Side-chain edits in a minibinder against a predicted acetyltransferase

The target is a predicted acetyltransferase from Alphaproteobacteria.

Target sequence: MPPAGAAAAFSLVPAREADFERLFEIRLLAMRPSLERIGRFNPERARARFRASFRPEHTRLILDPAGQLIGCVAFGPQDGALLLEHFYLVPQAQGRGVGGAILRQLLGEANESAKPIRLDVLRGSDARRFYERHGFVETHRDEFDLYLERLPESA

Starting minibinder sequence: MRTPSPAQRRRNKPRMYDVYMAMREARADYEDQRAEIYEKYAGGGLSAGIRLAEELDAELEAEYEAEMATLRAILAALEQ

Folding the sequences together gives this model.
């Protein structure tokens, strides 16, 4: 059992096209139960959607110290900002401070490049509080998404 | 085909979050299909190709709007 308050250990490595299938499985953990509950899960469409949005050049695998894949995050330039998307951790890796540690690393990268970070979260998502604790603020919303932004801190 | 337990039935009940997720997916599907149509038919810059893309987009948009109307009805029922 790790000590309380210990820094979470992880590594971020660039994704490759060959990682598509494993990353798709992680995305399904986040989406399939909700879509099934309302009769809107279509596996072929879900795969096509992920294929269309998969940007390995902006995607990093999240590995634990043993080298096991525990999540992913897409983080890269878009329109003068850094777009954060597809940030998922498998359930076994949640609740251990890993998400916060990863996000703080990405905040540092954004500070170094003097760029804001932009993302969206679904209405009703628990992730909203997570991002707000790290300095993100809502800039606008639409019918189902909240759009958040975090300005870089001065070096 | 198993009959769900009471706990599974409780977990299987639709929530507003589930509808919002379906709305996000519907918009993303529409936007991806729209982009494919314009790439295929309007990428050459010819006005006939652009008009065809616009006509196909109008059909996709109508389908998207109908799906959103259905999802809004589900959302409204859950809010009661």
């Amino acid at each position: 059992m790790p000590p309380a308050g210990a820094a979470a250990a992880f590594s971020l490595v660039p994704a490759r096209e060959a990682d598509f299938e494993r990353l798709f499985e992680i995305r399904l953990l986040a989406m399939r139960p909700s879509l099934e509950r309302i009769g809107r899960f279509n596996p072929e469409r879900a795969r096509a959607r992920f294929r269309a949005s998969f940007r390995p050049e902006h995607t990093r695998l999240i590995l634990d110290p043993a080298g096991q894949l525990i999540g992913c995050v897409a983080f890269g330039p878009q329109d003068g900002a850094l777009l954060l998307e597809h940030f998922y951790l498998v359930p076994q890796a949640q609740g251990r401070g890993v998400g916060g540690a990863i996000l703080r690393q990405l905040l540092g990268e954004a500070n170094e490049s003097a760029k804001p970070i932009r993302l969206d979260v679904l209405r009703g998502s628990d992730a909203r509080r997570f991002y707000e604790r790290h300095g993100f603020v809502e800039t606008h919303r639409d019918e189902f998404d909240l759009y958040l932004e975090r300005l870089p801190e001065s070096a | 085909m198993r009959t769900p337990s009471p706990a599974q039935r409780r977990r299987n009940k639709p929530r507003m979050y589930d509808v919002y997720m379906a709305m996000r997916e519907a918009r993303a599907d529409y936007e991806d299909q729209r982009a494919e149509i314009y790439e295929k038919y309007a990428g050459g810059g010819l006005s006939a190709g652009i008009r065809l893309a616009e006509e196909l987009d109008a059909e996709l948009e109508a389908e998207y709007e109908a799906e959103m109307a259905t999802l809004r009805a589900i959302l409204a029922a859950l809010e009661q």

All structures and changes in binding are computational predictions, with no confirmation by measurement.

(1) The first mutant combines Tyr17 to Ile with Asp32 to Ser, both in the binder's second helix, and is a better predicted binder than the starting design. Ile17 lies against target Leu122 and Ser125, as the tyrosine does, so a compact aliphatic group appears sufficient there. Ser32 gives up the aspartate's salt bridge to target Arg49 and only grazes target Ala52. The contacts offer no clear reason for the gain, and neither edit can be credited separately. Both are carried forward in the current lead.

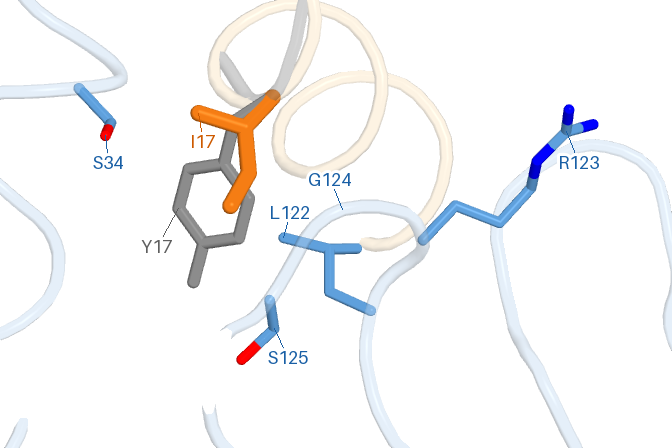
Tyr17 to Ile, with the old side chain in gray, the new one in orange, and target Ser34, Leu122, Arg123, Gly124 and Ser125 in blue. In every panel, a dashed line is a polar contact in that particular model; only those that persist from model to model count as bonds in the text.

(2) With Ile17 to Val and Glu67 to Tyr, predicted binding is weaker than for the current lead. Valine still meets target Leu122 and Ser125 and adds Gly124. In the third helix, Tyr67 rests against target Arg40 but cannot reproduce the glutamate's salt bridge, and binder Arg27 also loses its pairing with target Asp142. Either the smaller side chain at 17 or the bulky neutral one at 67 could be responsible.

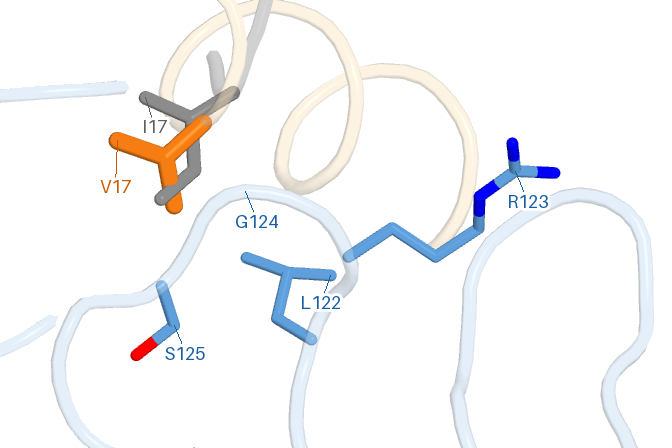
Ile17 to Val beside target Leu122, Arg123, Gly124 and Ser125.

(3) The mutant carrying Asp18 to Arg and Met68 to Trp scores far below the current lead. Asp18, in the second helix, normally forms a hydrogen bond to target Ser34 and a salt bridge to target Arg37, while Met68, in the third, touches target Phe144. The mutant cannot be placed reliably on the target, so its contacts are unknown. Repulsion from Arg37 and crowding by the tryptophan are both plausible causes.

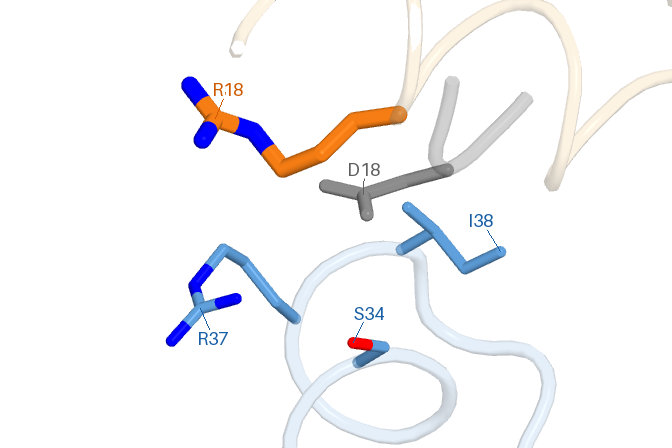
Asp18 to Arg with target Ser34, Arg37 and Ile38.

(4) Arg72 to Glu, in the third helix, is predicted to be harmful. The arginine lies against target Glu143 and forms a salt bridge with it, whereas the glutamate brings a negative charge close to that same carboxylate. Turning an attraction into a repulsion probably explains the result.

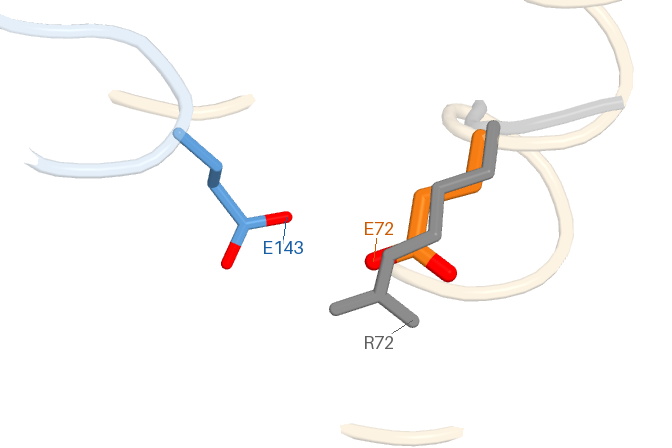
Arg72 to Glu next to target Glu143.

(5) Asp18 to Asn together with Arg27 to Met gives a poorer predicted binder. The neutral Asn18 touches target Ile38 and no longer engages Ser34 or Arg37. Farther along the second helix, Met27 stays against target Phe144 but lacks the arginine's salt bridges to target Asp142 and Asp145 and its hydrogen bond to Tyr147. Polar interactions disappear at both sites, and this mutant alone cannot show which loss matters.

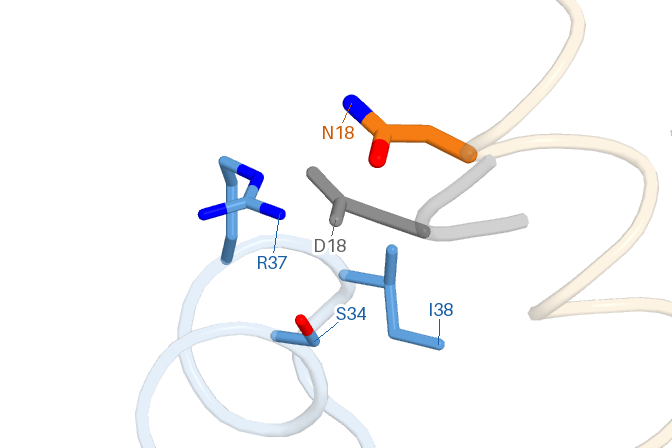
Asp18 to Asn near target Ser34, Arg37 and Ile38.

(6) Combining Asp18 to Gln with Ala28 to Gln has a negative predicted effect. Gln18 still touches target Ser34, but the hydrogen bond to it and the salt bridge to target Arg37 are gone, and binder Ile17 loses contact with target Leu122 and Ser125. Gln28, in the second helix, meets target Arg49 just as the alanine does, which makes position 18 the likelier source of the decline.

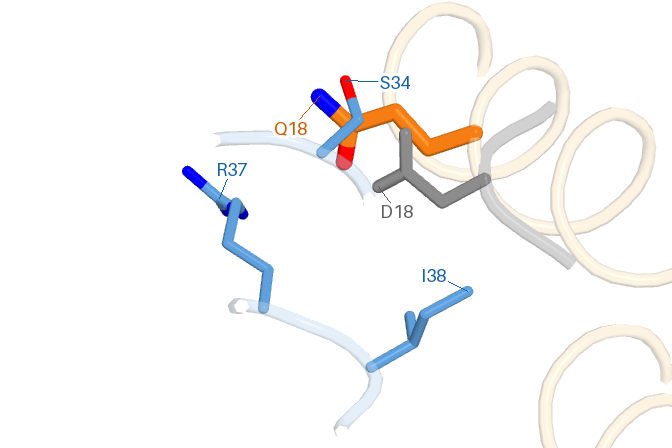
Asp18 to Gln alongside target Ser34, Arg37 and Ile38.

(7) Tyr20 to Phe and Asp29 to Val, both in the second helix, are together predicted to be harmless. Phe20 keeps a ring against target Arg123 and Phe144, though it loses Leu122. Val29 remains in contact with target Arg45 and Arg49 without the aspartate's salt bridges to them. Unless the edits offset each other, neither the hydroxyl at 20 nor the charge at 29 seems essential. With no gain, the current lead is retained.

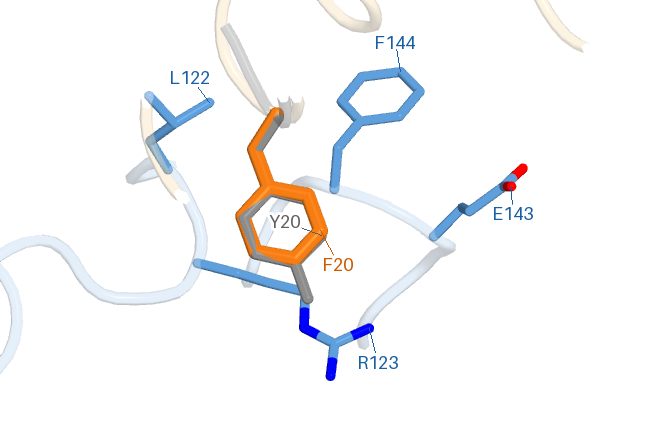
Tyr20 to Phe among target Leu122, Arg123, Glu143 and Phe144.

(8) Asp18 to Glu, made alone, scores below the current lead. Glutamate preserves the salt bridge to target Arg37 and touches Ile38, but loses the hydrogen bond to target Ser34. Nearby, binder Pro14 parts from target Ile38 and binder Ile17 from target Leu122, while binder Lys13 gains a salt bridge to target Asp126. Negative charge is evidently insufficient here, and the extra methylene probably disturbs the local fit.

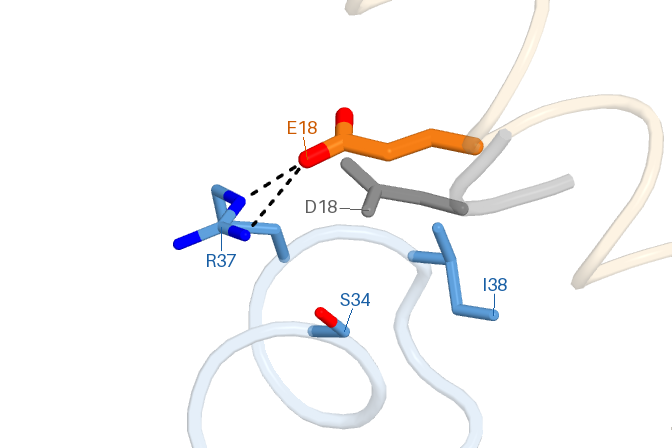
Asp18 to Glu with target Ser34, Arg37 and Ile38.

(9) When Val19 to Met accompanies Arg24 to His in the second helix, predicted binding is weaker. Val19 only brushes target Ile38, and Met19 makes no consistent contact. Arg24, by contrast, forms salt bridges to target Asp120 and Asp145 while lying along Leu122 and Phe144. The shorter, largely neutral histidine retains Phe144 and a hydrogen bond to Asp145 but no salt bridge. This is the more likely cause, although the edits are not separated.

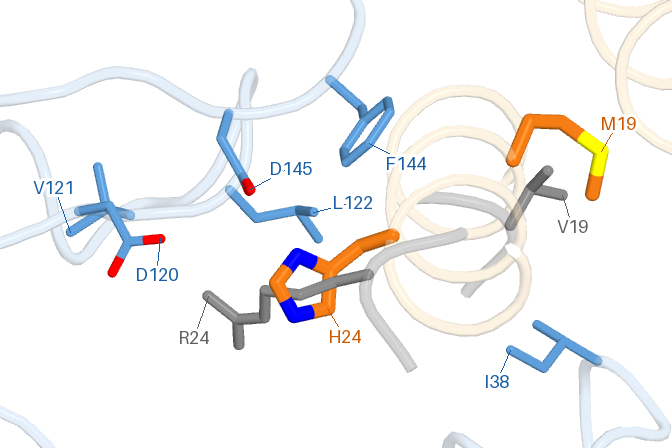
Arg24 to His and Val19 to Met, with target Ile38, Asp120, Leu122, Phe144 and Asp145.

(10) Glu67 to Gly leaves predicted binding about the same. Removing the side chain abolishes its contact and salt bridge with target Arg40, and binder Leu71 now touches that arginine. The ion pair may contribute little, or the leucine may compensate for it. The edit is not adopted.

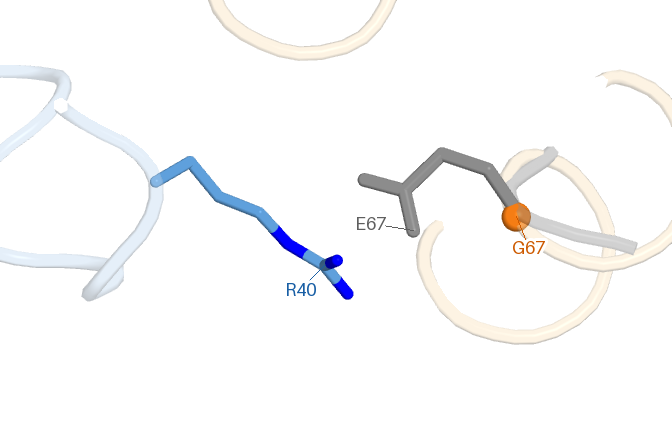
Glu67 to Gly beside target Arg40.

(11) The mutant with Ala22 to Ser and Glu25 to Met, in the middle of the second helix, scores level with the current lead. Ser22 only skims target Ile38 and Arg40, against which the alanine sits. Met25 gives up salt bridges to target Arg27 and Arg49 and contact with Met31, lying instead against target Leu35, Arg40 and Arg49. Binder Asp18 also loses its hydrogen bond to target Ser34. New nonpolar contact may balance these losses, and neither edit is kept.

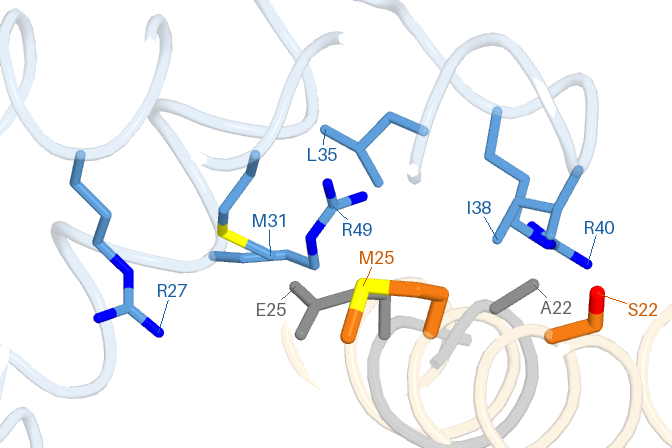
Glu25 to Met and Ala22 to Ser, with target Arg27, Met31, Leu35, Ile38, Arg40 and Arg49.

(12) With Glu25 to Tyr, predicted binding is stronger. The tyrosine forfeits the salt bridges to target Arg27 and Arg49, but keeps contact with target Met31 and Arg49 and extends to Leu35. A broad ring can cover nonpolar side chains while lying against an arginine, which probably suits this mixed surface better than a carboxylate that is costly to remove from water. The mutant becomes the current lead, carrying Ile17, Tyr25 and Ser32.

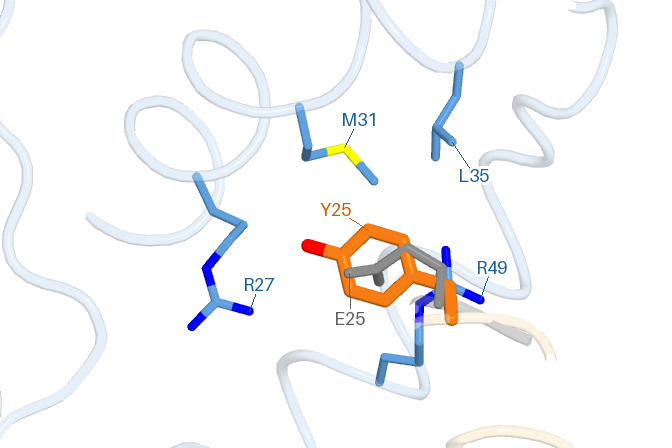
Glu25 to Tyr among target Arg27, Met31, Leu35 and Arg49.

(13) Asp18 to Lys produces a much poorer predicted binder. The lysine touches only target Ile38, leaving neither the hydrogen bond to target Ser34 nor the salt bridge to Arg37, and binder Pro14 and Ile17 lose their respective contacts with target Ile38 and Leu122. As this edit stands alone, it supports the inference that a positive charge near target Arg37 is especially unfavorable, in keeping with the earlier mutant containing Arg18.

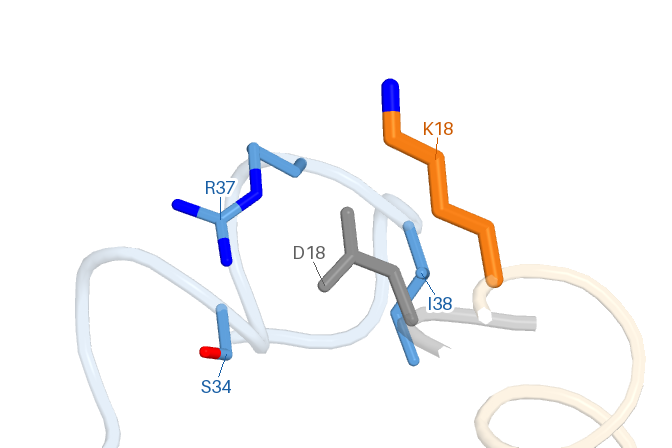
Asp18 to Lys near target Ser34, Arg37 and Ile38.

(14) The predicted effect of changing binder Arg27 to Val is neutral. Valine maintains contact with target Phe144, while the salt bridges to target Asp142 and Asp145 and the hydrogen bond to Tyr147 vanish. This polar network thus appears dispensable, perhaps because water satisfies these groups about as well. It also points to Asn18 as the likelier liability in the fifth mutant. The current lead keeps its arginine.

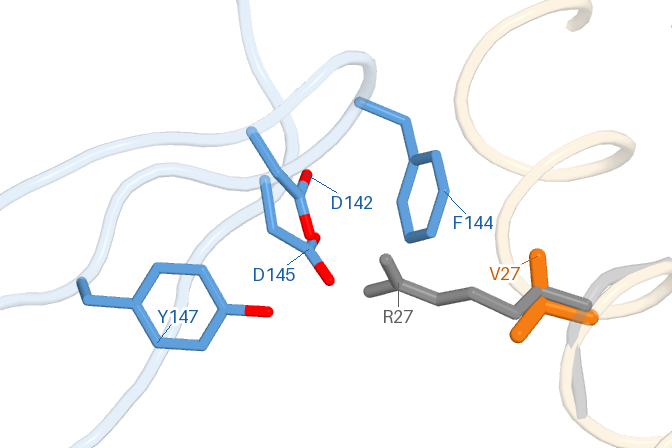
Binder Arg27 to Val with target Asp142, Phe144, Asp145 and Tyr147.

(15) Arg24 to Ile is predicted to be very harmful. No dependable model of the complex emerges, so any explanation rests on what is removed. A short, branched hydrocarbon cannot pair with target Asp120 and Asp145 as the arginine does, nor offer the hydrogen bond that histidine manages. It may leave these carboxylates partly covered and without a partner.

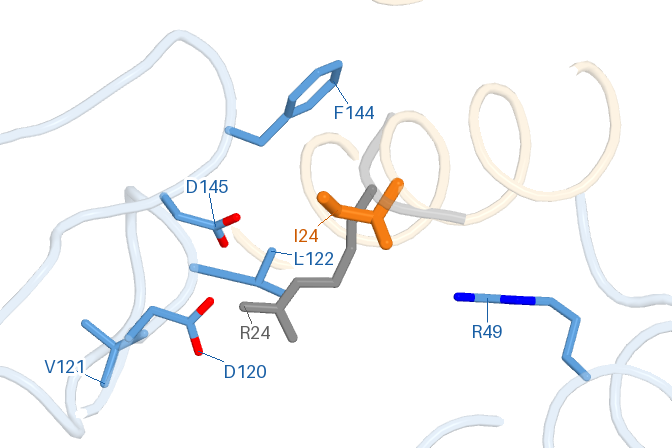
Arg24 to Ile with target Arg49, Asp120, Val121, Leu122, Phe144 and Asp145.

(16) Arg24 to Lys scores about the same as the current lead. Lysine reproduces the salt bridges to target Asp120 and Asp145, and its aliphatic stem likewise runs along Leu122 and Phe144. Taken with histidine and isoleucine, this suggests that the site needs a long, positively charged side chain, without specifically requiring a guanidinium group. Arg24 stays in place.

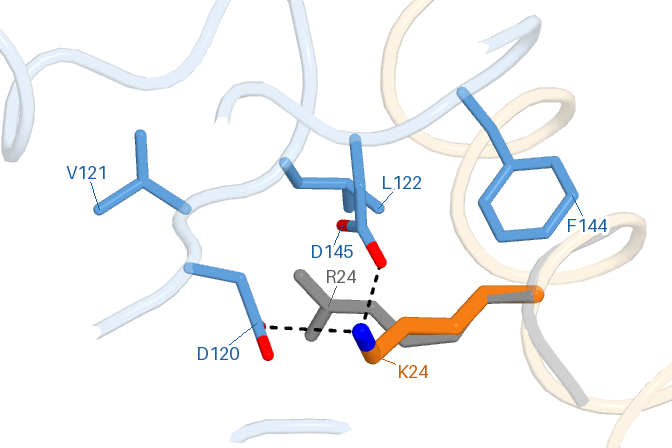
Arg24 to Lys beside target Asp120, Val121, Leu122, Phe144 and Asp145.

(17) For Asp18 to Trp, the predicted effect is negative. The indole spreads over target Ser34, Arg37 and Ile38 but makes neither the aspartate's hydrogen bond nor its salt bridge, and binder Met21 loses contact with target Leu35. Unlike at position 25, aromatic bulk apparently cannot replace the polar interactions of an acidic residue here.

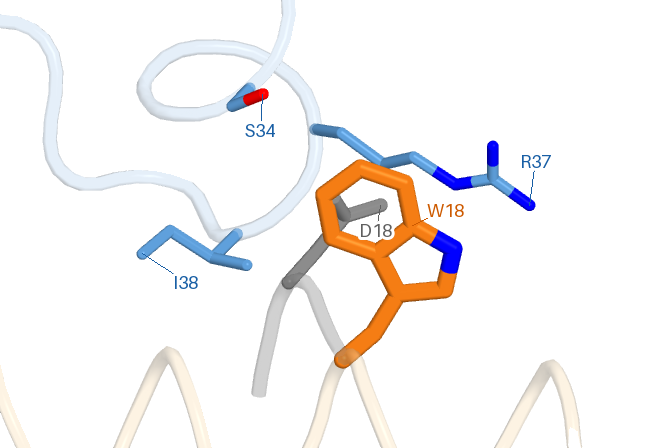
Asp18 to Trp alongside target Ser34, Arg37 and Ile38.

(18) Thr70 to Ile, in the third helix, is predicted to be harmless. Both side chains make only glancing contact with target Arg40, so the added hydrophobic surface probably has little to act on. The current lead is unchanged.

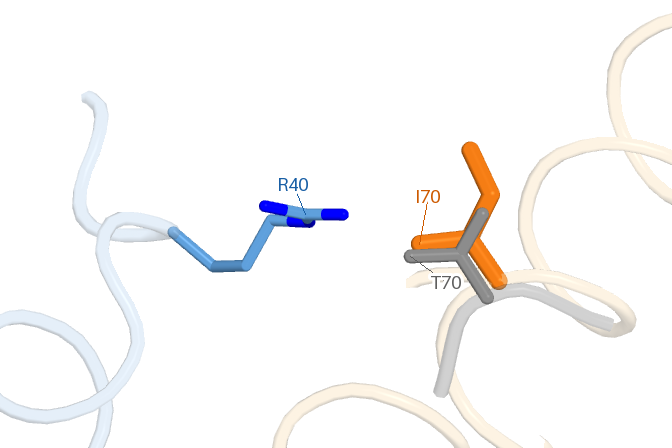
Thr70 to Ile near target Arg40.

(19) With Tyr20 to Thr and Glu67 to Met, predicted binding is far weaker. Thr20 still touches target Leu122 and Phe144 but no longer reaches Arg123, and Met67 lies against target Arg40 without a salt bridge. Binder Pro14 and Ile17 also separate from target Ile38 and Leu122, respectively. Because glycine is tolerated at 67 and phenylalanine at 20 in earlier mutants, loss of the aromatic ring is the likeliest cause, although it is not tested alone.

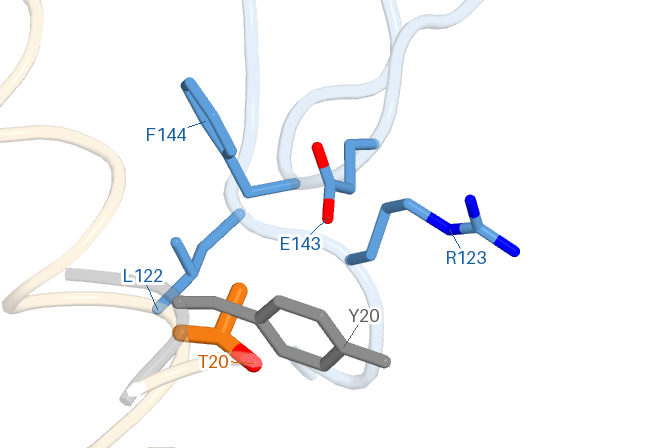
Tyr20 to Thr among target Leu122, Arg123, Glu143 and Phe144.

The best design overall is the twelfth mutant, which carries Tyr17 to Ile, Glu25 to Tyr and Asp32 to Ser. It is a better predicted binder than the starting design, and its interface is modelled with confidence.

Final sequence: MRTPSPAQRRRNKPRMIDVYMAMRYARADYESQRAEIYEKYAGGGLSAGIRLAEELDAELEAEYEAEMATLRAILAALEQ

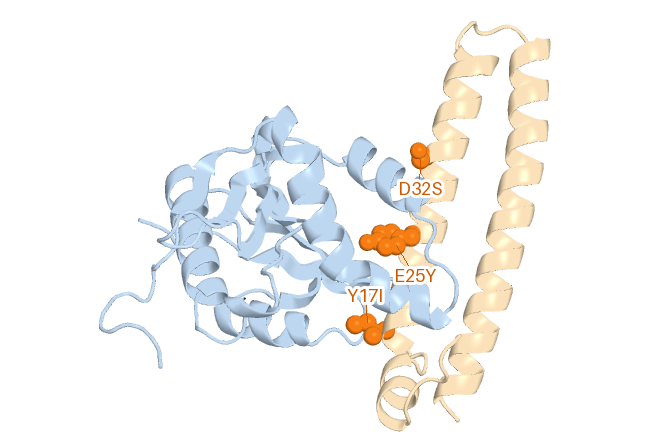
The final complex, with the target in pale blue, the binder in pale orange, and the side chains that differ from the start as orange spheres.

Against this target, the predictions favor an interface carried mainly by the binder's second helix. Position 18 prefers aspartate, facing target Ser34 and Arg37, over every alternative tried, including glutamate. Position 24 calls for arginine or lysine to reach target Asp120 and Asp145. An aromatic ring appears important at 20, against target Arg123 and Phe144, and tyrosine is favored over glutamate at 25, against target Met31, Leu35 and Arg49. Ile17 and Ser32 are favored as a pair. Binder Met21 sits among target Met31, Leu35 and Leu122, although no edit tests its contribution.

The predictions argue against a positive charge at 18, a shorter uncharged residue at 24, an acid at 72 opposite target Glu143, and probably a small side chain at 20. There is more latitude at binder positions 27, 29, 67 and 70, each of which accepts at least one replacement with little predicted change, even where a salt bridge is lost.